Interviewer: How does the starting design, a 71-residue minibinder, sit on its target, a DUF2529 domain-containing protein from Bacillaceae?

Target: MFKIFSTQLNGYFTRISQNEEANIEDSARLLAQAMIGDGTIYLHGTKEMEGVVCEALYGAEPLKNAKRLFEGEAKANVTSADRVLLISRSSTDEEIISLAKNFQEEGNFIVGISALQEGEQSLEQFTDVHIDTKLLKALIPDDDGSRYGFPSLMIALFAYHNLKFTIDEIMNEYE

Starting binder: SNYFERFEEQLSLSLRLFKNPEDAREFFERYLDRYRRRHRGADDDDRREARRASAYARERLERLIQEAEAQ

Structure prediction before any mutation:
Amino acid sequence: MFKIFSTQLNGYFTRISQNEEANIEDSARLLAQAMIGDGTIYLHGTKEMEGVVCEALYGAEPLKNAKRLFEGEAKANVTSADRVLLISRSSTDEEIISLAKNFQEEGNFIVGISALQEGEQSLEQFTDVHIDTKLLKALIPDDDGSRYGFPSLMIALFAYHNLKFTIDEIMNEYE
Amino acid sequence: SNYFERFEEQLSLSLRLFKNPEDAREFFERYLDRYRRRHRGADDDDRREARRASAYARERLERLIQEAEAQ
């Protein structure tokens, strides 16, 4: 059990490291613009993706210039100096798409993290750069042909950490 | 469109994040390519505006890079 889960999870980490490198780099460059421009990186994650926001704000190595997009029900006023990071389990999450569309219409710069899923609308369509977490199917087959084990937050945290490391690298070279 | 007007104020800040001009060009070329791809399915007016905005942004970037290199 442990081995199957670990092996499949590591497969996702490897694919993200190999296939999302340019997206992570470009996302980091966009977000770092807020840091040098005295702006804010506004964070919002739907459902379990709130865990990524918590890591960014309260983890051992917090993301600089980061704030929640929402304080209670009040949405922040995003300016041209600010950047927005939106995280969802699937790129077809209706709430996250609605937010991304509104920010794009206002001319704001948006990075998305989600599992890219084909559909009528996708978060990728409404963000400047999108990082694909790739998990669309539960990892562990069950005896009846069903599957279970859907570690979307673990994989999103891996993507987030690579993004954070890249931002730190950029800022270290800048400073 | 208005999209790049807001980005224009950030172009000089964006350049400060790159150690060399080729990395900046690569970033902006991928950025503009993503922007154009998002408008591929739009009507003719929106596609034309996306191409004009992209060409304007590319021209501005090259001028800023050249100015920075001259300093």

Designer: Its first helix lays Leu13 and Leu17 against a patch around target Ile36. Its second offers Arg30, Arg34 and Arg38 to the target's acidic Asp26 and Asp128. However plausible, all these structures and binding effects are computed, not measured.

Interviewer: What happens with the swaps R6K and L13T?

Designer: Binder Arg6 hydrogen-bonds to the backbone of target Gly107, and Leu13 rests on target Ile36. The mutant is about level by the score, so the parent sequence stays. Lys6 gains a salt bridge to target Asp128 and Thr13 a hydrogen bond to target Gln33, but binder Arg16 and Arg38 lose polar contacts, perhaps cancelling the gains.

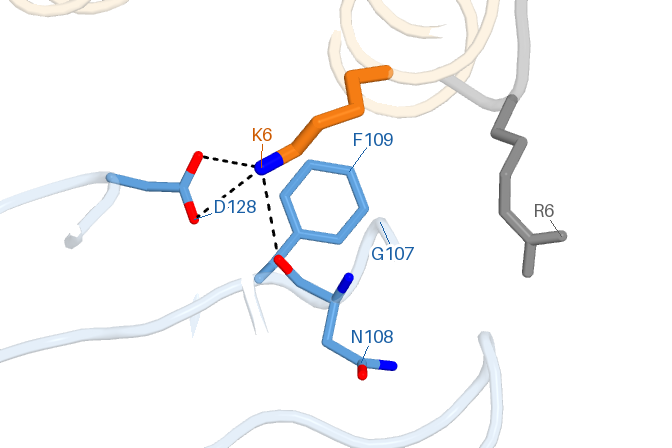
R6K near target Gly107, Phe109 and Asp128, with the old side chain gray, the new orange and the target blue. The close-ups each come from a single predicted structure, whose polar contacts are dashed; a bond that most other predictions lack is treated as absent in the text.

Interviewer: And S14Q, F27D and R30T?

Designer: Ser14 hydrogen-bonds to target Gln33, while Phe27 and Arg30 both meet target Asp26. This mutant is far inferior by the score, with no reliable placement. Adding an acid beside that aspartate while removing Arg30's salt bridge probably creates repulsion.

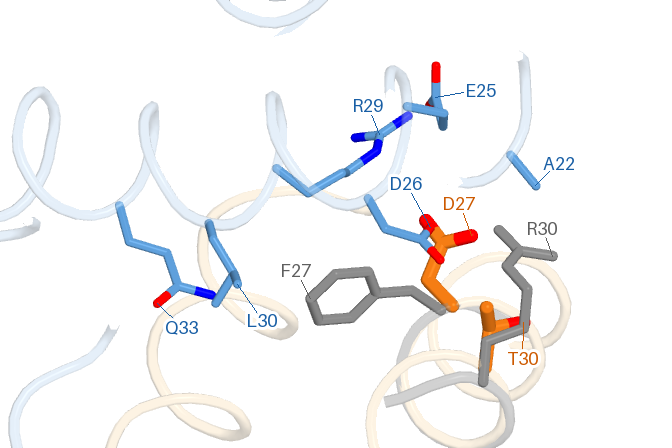
F27D and R30T overlaid on the parent pose, near target Asp26 and Arg29.

Interviewer: What about R6Q, F18T and F27Y?

Designer: Arg6 contacts target Gly107, and both phenylalanines lean on target Arg29. The result is superior by the score and becomes the parent sequence. Gln6 lies against target Phe109, Tyr27 keeps the old ring's contacts, and Thr18 makes little contact. Binder Asp23 gains a salt bridge to target Arg29, which may help, though no swap can be credited alone.

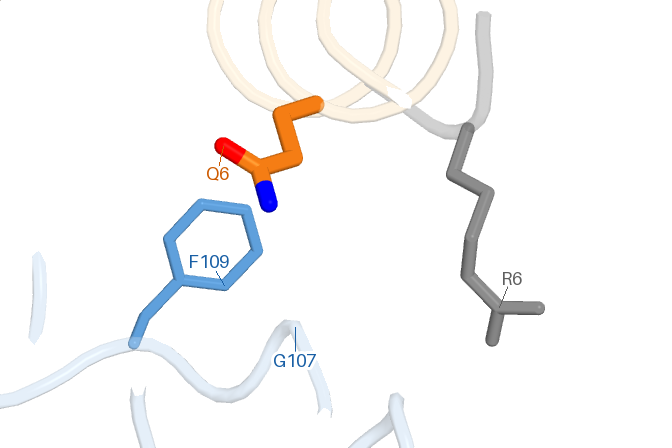
R6Q beside target Gly107 and Phe109.

Interviewer: How do S14T, L17M and Y27H fare?

Designer: Ser14 grazes target Gln33, Leu17 nestles among target Ala32, Gln33, Ile36 and Ile170, and Tyr27 covers target Asp26 and Arg29. By the score, the mutant is greatly inferior, and its docking is uncertain. Flexible methionine and the smaller histidine ring may fit these surfaces less well.

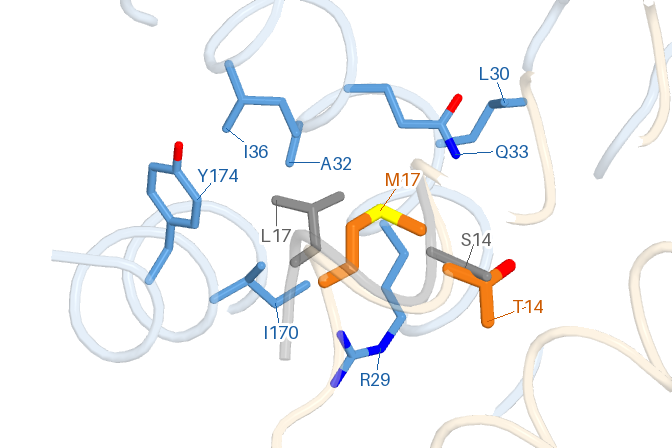
L17M and S14T overlaid on the parent pose, near target Gln33 and Ile36.

Interviewer: What do N2R, E9R and Q10P do?

Designer: Asn2 has no lasting contact, Glu9 pairs with target Arg83, and Gln10 hydrogen-bonds to target Gln33. The mutant proves far inferior by the score, lacking a dependable pose. Arg9 could repel the target arginine, and proline, with no backbone amide hydrogen, probably disrupts the first helix.

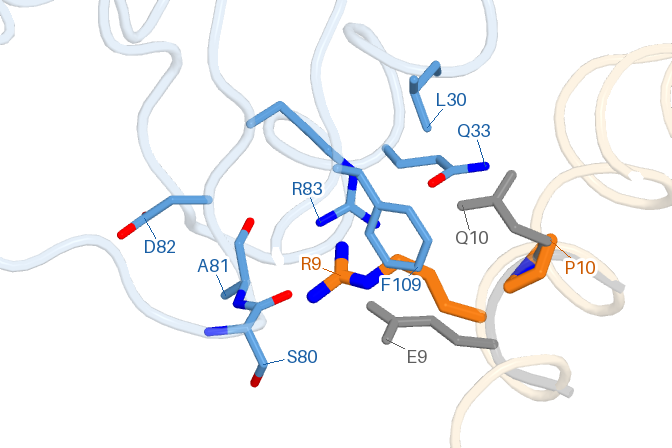
E9R and Q10P overlaid on the parent pose, near target Gln33 and Arg83.

Interviewer: And F7L with A50I?

Designer: In this parent, neither Phe7 in the first helix nor Ala50 in the third steadily touches the target. The pair is superior by the score and is carried forward. The new residues make no steady contact either, but binder Tyr31 now meets target Phe109, and Arg38 meets target Gln104 and Phe126. The effect may be indirect, through the binder's own packing.

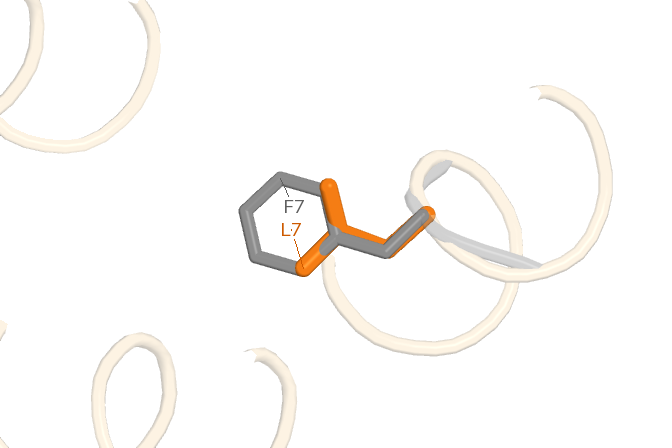
F7L, with no target residue close enough to draw.

Interviewer: What comes of E8V, T18A and Y31F?

Designer: Glu8 has no steady partner, Thr18 brushes target Arg29, and Tyr31 lies on target Phe109 and Asp128, hydrogen-bonding to the latter. Superior by the score, this mutant becomes the parent sequence. Phe31 keeps both packing contacts, so the hydroxyl seems dispensable. Val8 and Ala18 add no contacts, but binder Arg16 and Leu17 regain target Tyr174, a possible source of the gain.

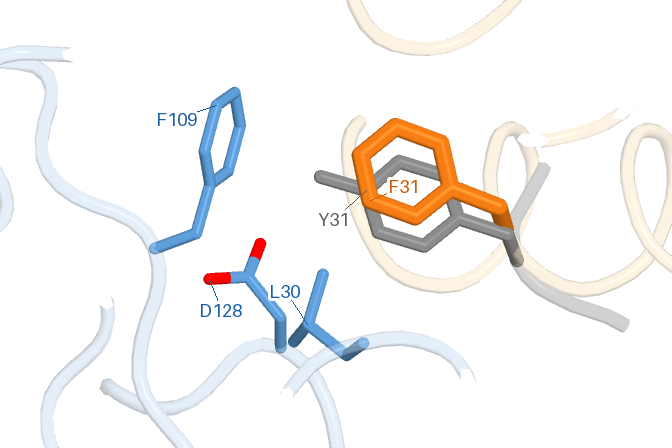
Y31F beside target Leu30, Phe109 and Asp128.

Interviewer: How about R16M, D23G and R34W?

Designer: Arg16 hydrogen-bonds to target Tyr174, Asp23 pairs with target Arg29, and Arg34 bonds to target Asn23 and Asp26. The score puts this mutant as far inferior, and no clear pose emerges. Removing two salt bridges is a likely cause, and glycine may also loosen the second helix.

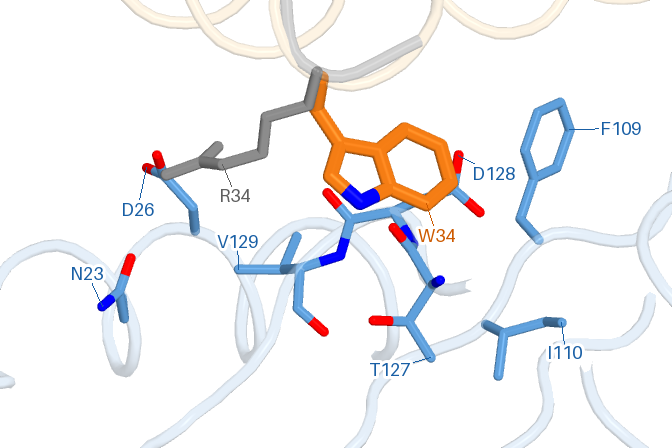
R34W overlaid on the parent pose, near target Asn23, Asp26 and Asp128.

Interviewer: And Q6K, L13I and R30Y?

Designer: Gln6 touches target Gly107 and Phe109, Leu13 touches target Gln33 and Ile36, and Arg30 pairs with target Asp26. The mutant is much inferior by the score and cannot be placed reliably. Lys6 is tolerated in an earlier mutant, so suspicion falls more on the lost salt bridge or isoleucine's shape.

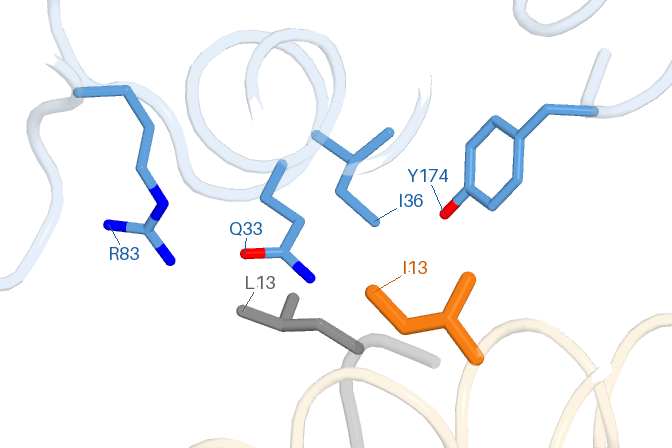
L13I overlaid on the parent pose, near target Gln33 and Ile36.

Interviewer: What follows from Q10D, A18Y and R38Y?

Designer: Gln10 bonds to target Gln33, and Ala18 skims target Arg29. Arg38 pairs with target Asp128 and hydrogen-bonds to the target backbone at Asn108 and Phe126. This combination is far inferior by the score, with its position unresolved. Tyrosine probably cannot replace arginine's charge and multiple hydrogen-bond donors.

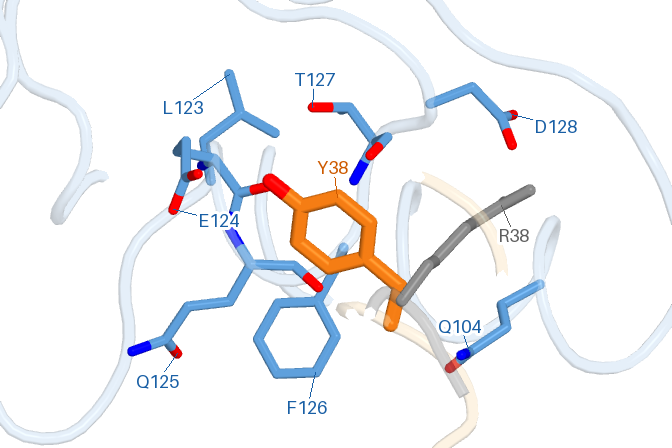
R38Y overlaid on the parent pose, near target Gln104, Phe126 and Asp128.

Interviewer: What about Q6E, Q10A and R16K?

Designer: Both glutamines rest on target Phe109, while Gln10 and Arg16 hydrogen-bond to target Gln33 and Tyr174 respectively. By the score it is far inferior. Those contacts all disappear, although Lys16 still touches target Ile36. The shorter side chains at 10 and 16 may not reach their partners.

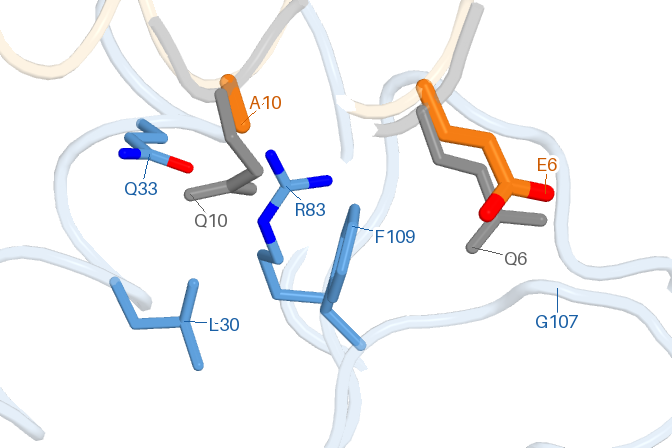
Q10A and Q6E near target Gln33, Gly107 and Phe109.

Interviewer: And R34E with R38E?

Designer: These second-helix arginines form salt bridges with target Asp26 and Asp128. The mutant is greatly inferior by the score and has no trustworthy pose. Glutamates facing an acidic surface probably turn attraction into repulsion.

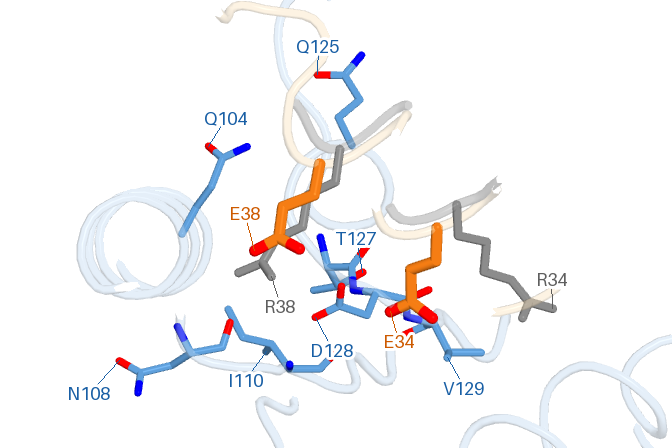
R34E and R38E overlaid on the parent pose, near target Gln104 and Asp128.

Interviewer: How do E9Q, F31L and R34K compare?

Designer: Glu9 now only grazes target Ser80 and Arg83, Phe31 covers target Phe109 and Asp128, and Arg34 holds target Asn23 and Asp26. Together the swaps are far inferior by the score. Leu31 scarcely reaches the target, and Lys34 turns to target Glu124 and Thr127. Keeping hydrophobicity and charge is apparently not enough.

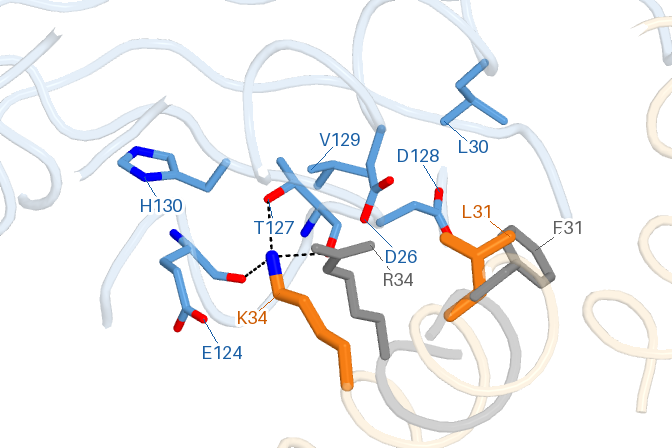
R34K and F31L near target Asp26, Glu124 and Asp128.

Interviewer: What happens with K19R and R30Q?

Designer: Lys19, in the binder's loop, and Arg30 both sit near the like-charged target Arg29, and Arg30 pairs with target Asp26. The mutant comes out much inferior by the score, without a settled placement. Losing that salt bridge may outweigh any relief from repulsion.

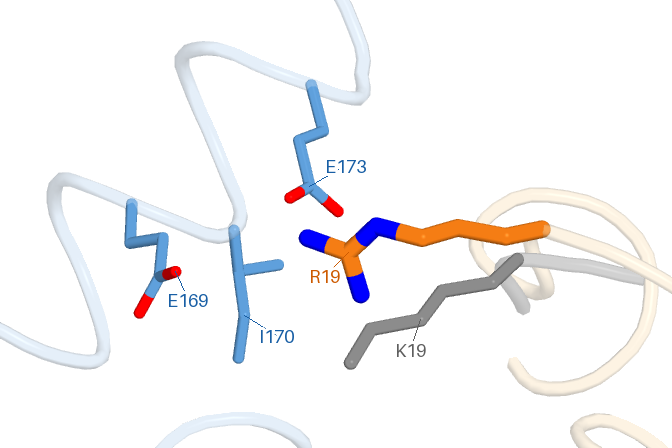
K19R overlaid on the parent pose, near target Glu169, Ile170 and Glu173.

Interviewer: And R16Y, L17I and F31L?

Designer: Arg16 and Leu17 both contact target Ile36 and Tyr174, while Phe31 lies on target Phe109 and Asp128. This one is far inferior by the score, and its docking is unclear. Reshaping side chains on both helices may spoil two patches at once.

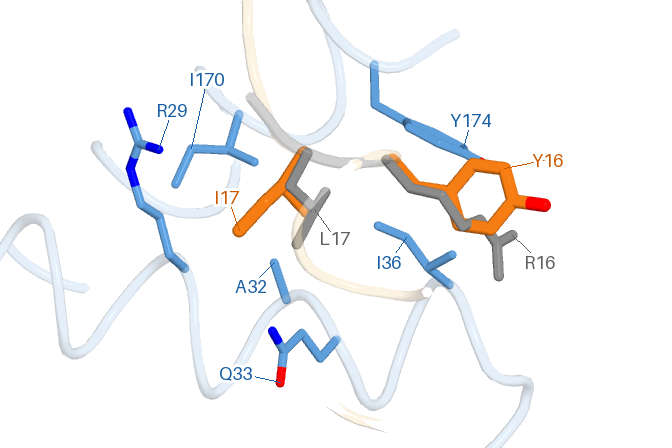
L17I and R16Y near target Ala32, Ile36 and Tyr174.

Interviewer: What do D23Y and R34K do?

Designer: Asp23 pairs with target Arg29, and Arg34 with target Asp26. By the score, the mutant is greatly inferior. The binder shifts, Tyr23 leans on target Glu25 and Arg29, and Lys34 again chooses target Glu124. That new salt bridge seems a poor substitute for the original two.

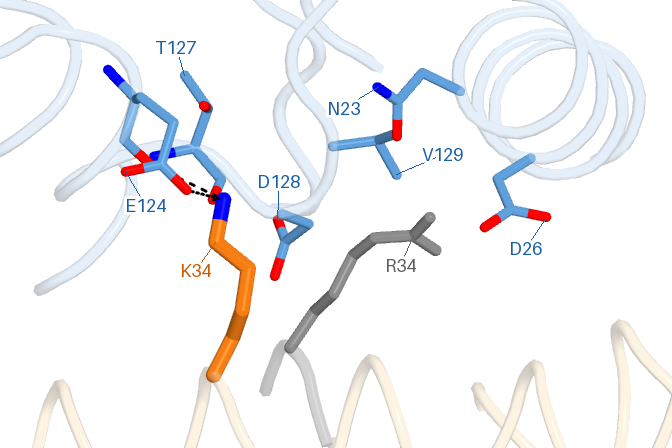
R34K near target Asn23, Asp26 and Glu124.

Interviewer: How about Q10R, L13F and S14N?

Designer: All three original residues meet target Gln33, Gln10 through a hydrogen bond and Ser14 only faintly. The mutant is far inferior by the score. Phe13 extends to target Gly37 and Asn14 stays marginal. Arg10 trades that hydrogen bond for one to the backbone of target Ser80 and approaches target Arg83, where repulsion may outweigh the added contacts.

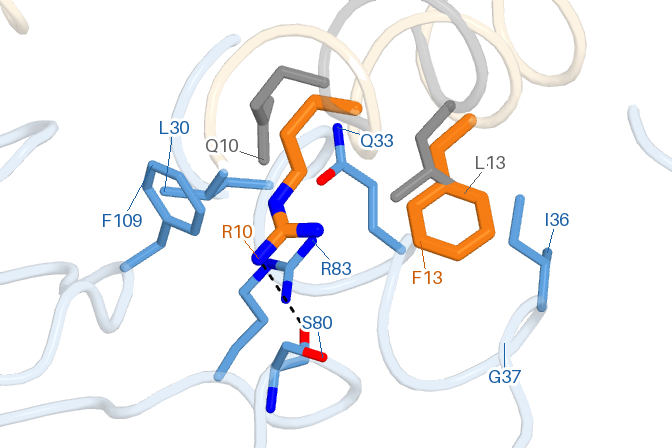
Q10R and L13F near target Gln33, Ile36 and Arg83.

Interviewer: Which design is best overall?

Designer: The one carrying R6Q, F7L, E8V, F18A, F27Y, Y31F and A50I. It is far superior to the start by the score, with a confidently predicted interface.

Final binder: SNYFEQLVEQLSLSLRLAKNPEDAREYFERFLDRYRRRHRGADDDDRREIRRASAYARERLERLIQEAEAQ

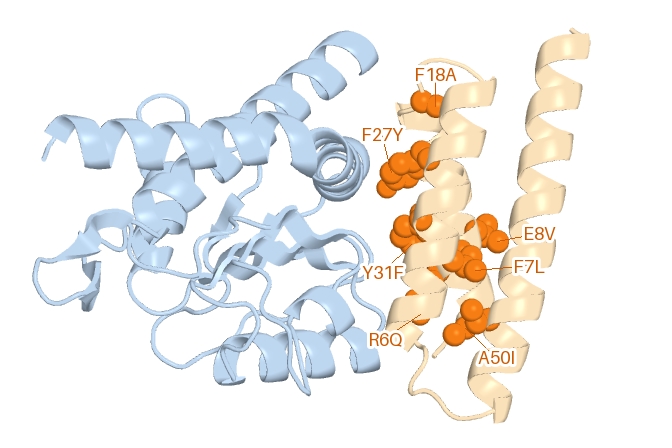
The final complex, target pale blue and binder pale orange, with side chains changed from the start as orange spheres.

Interviewer: So what does this target want from a binder?

Designer: The predictions favor matched charges along the binder's second helix: Arg30 and Arg34 for target Asp26, Arg38 for target Asp128 and nearby backbone, and Asp23 for target Arg29. Among them, they favor aromatic rings at 27 and 31. On the first helix, they favor leucines at 13 and 17 against target Ile36, with Gln10 and Arg16 hydrogen-bonding to target Gln33 and Tyr174. Binder position 18 can be small.

They disfavor acids facing the target's aspartates, positive charge near target Arg83, proline within the first helix, lysine at 34 and leucine at 31. Because every mutant combines swaps, each of these preferences remains an inference.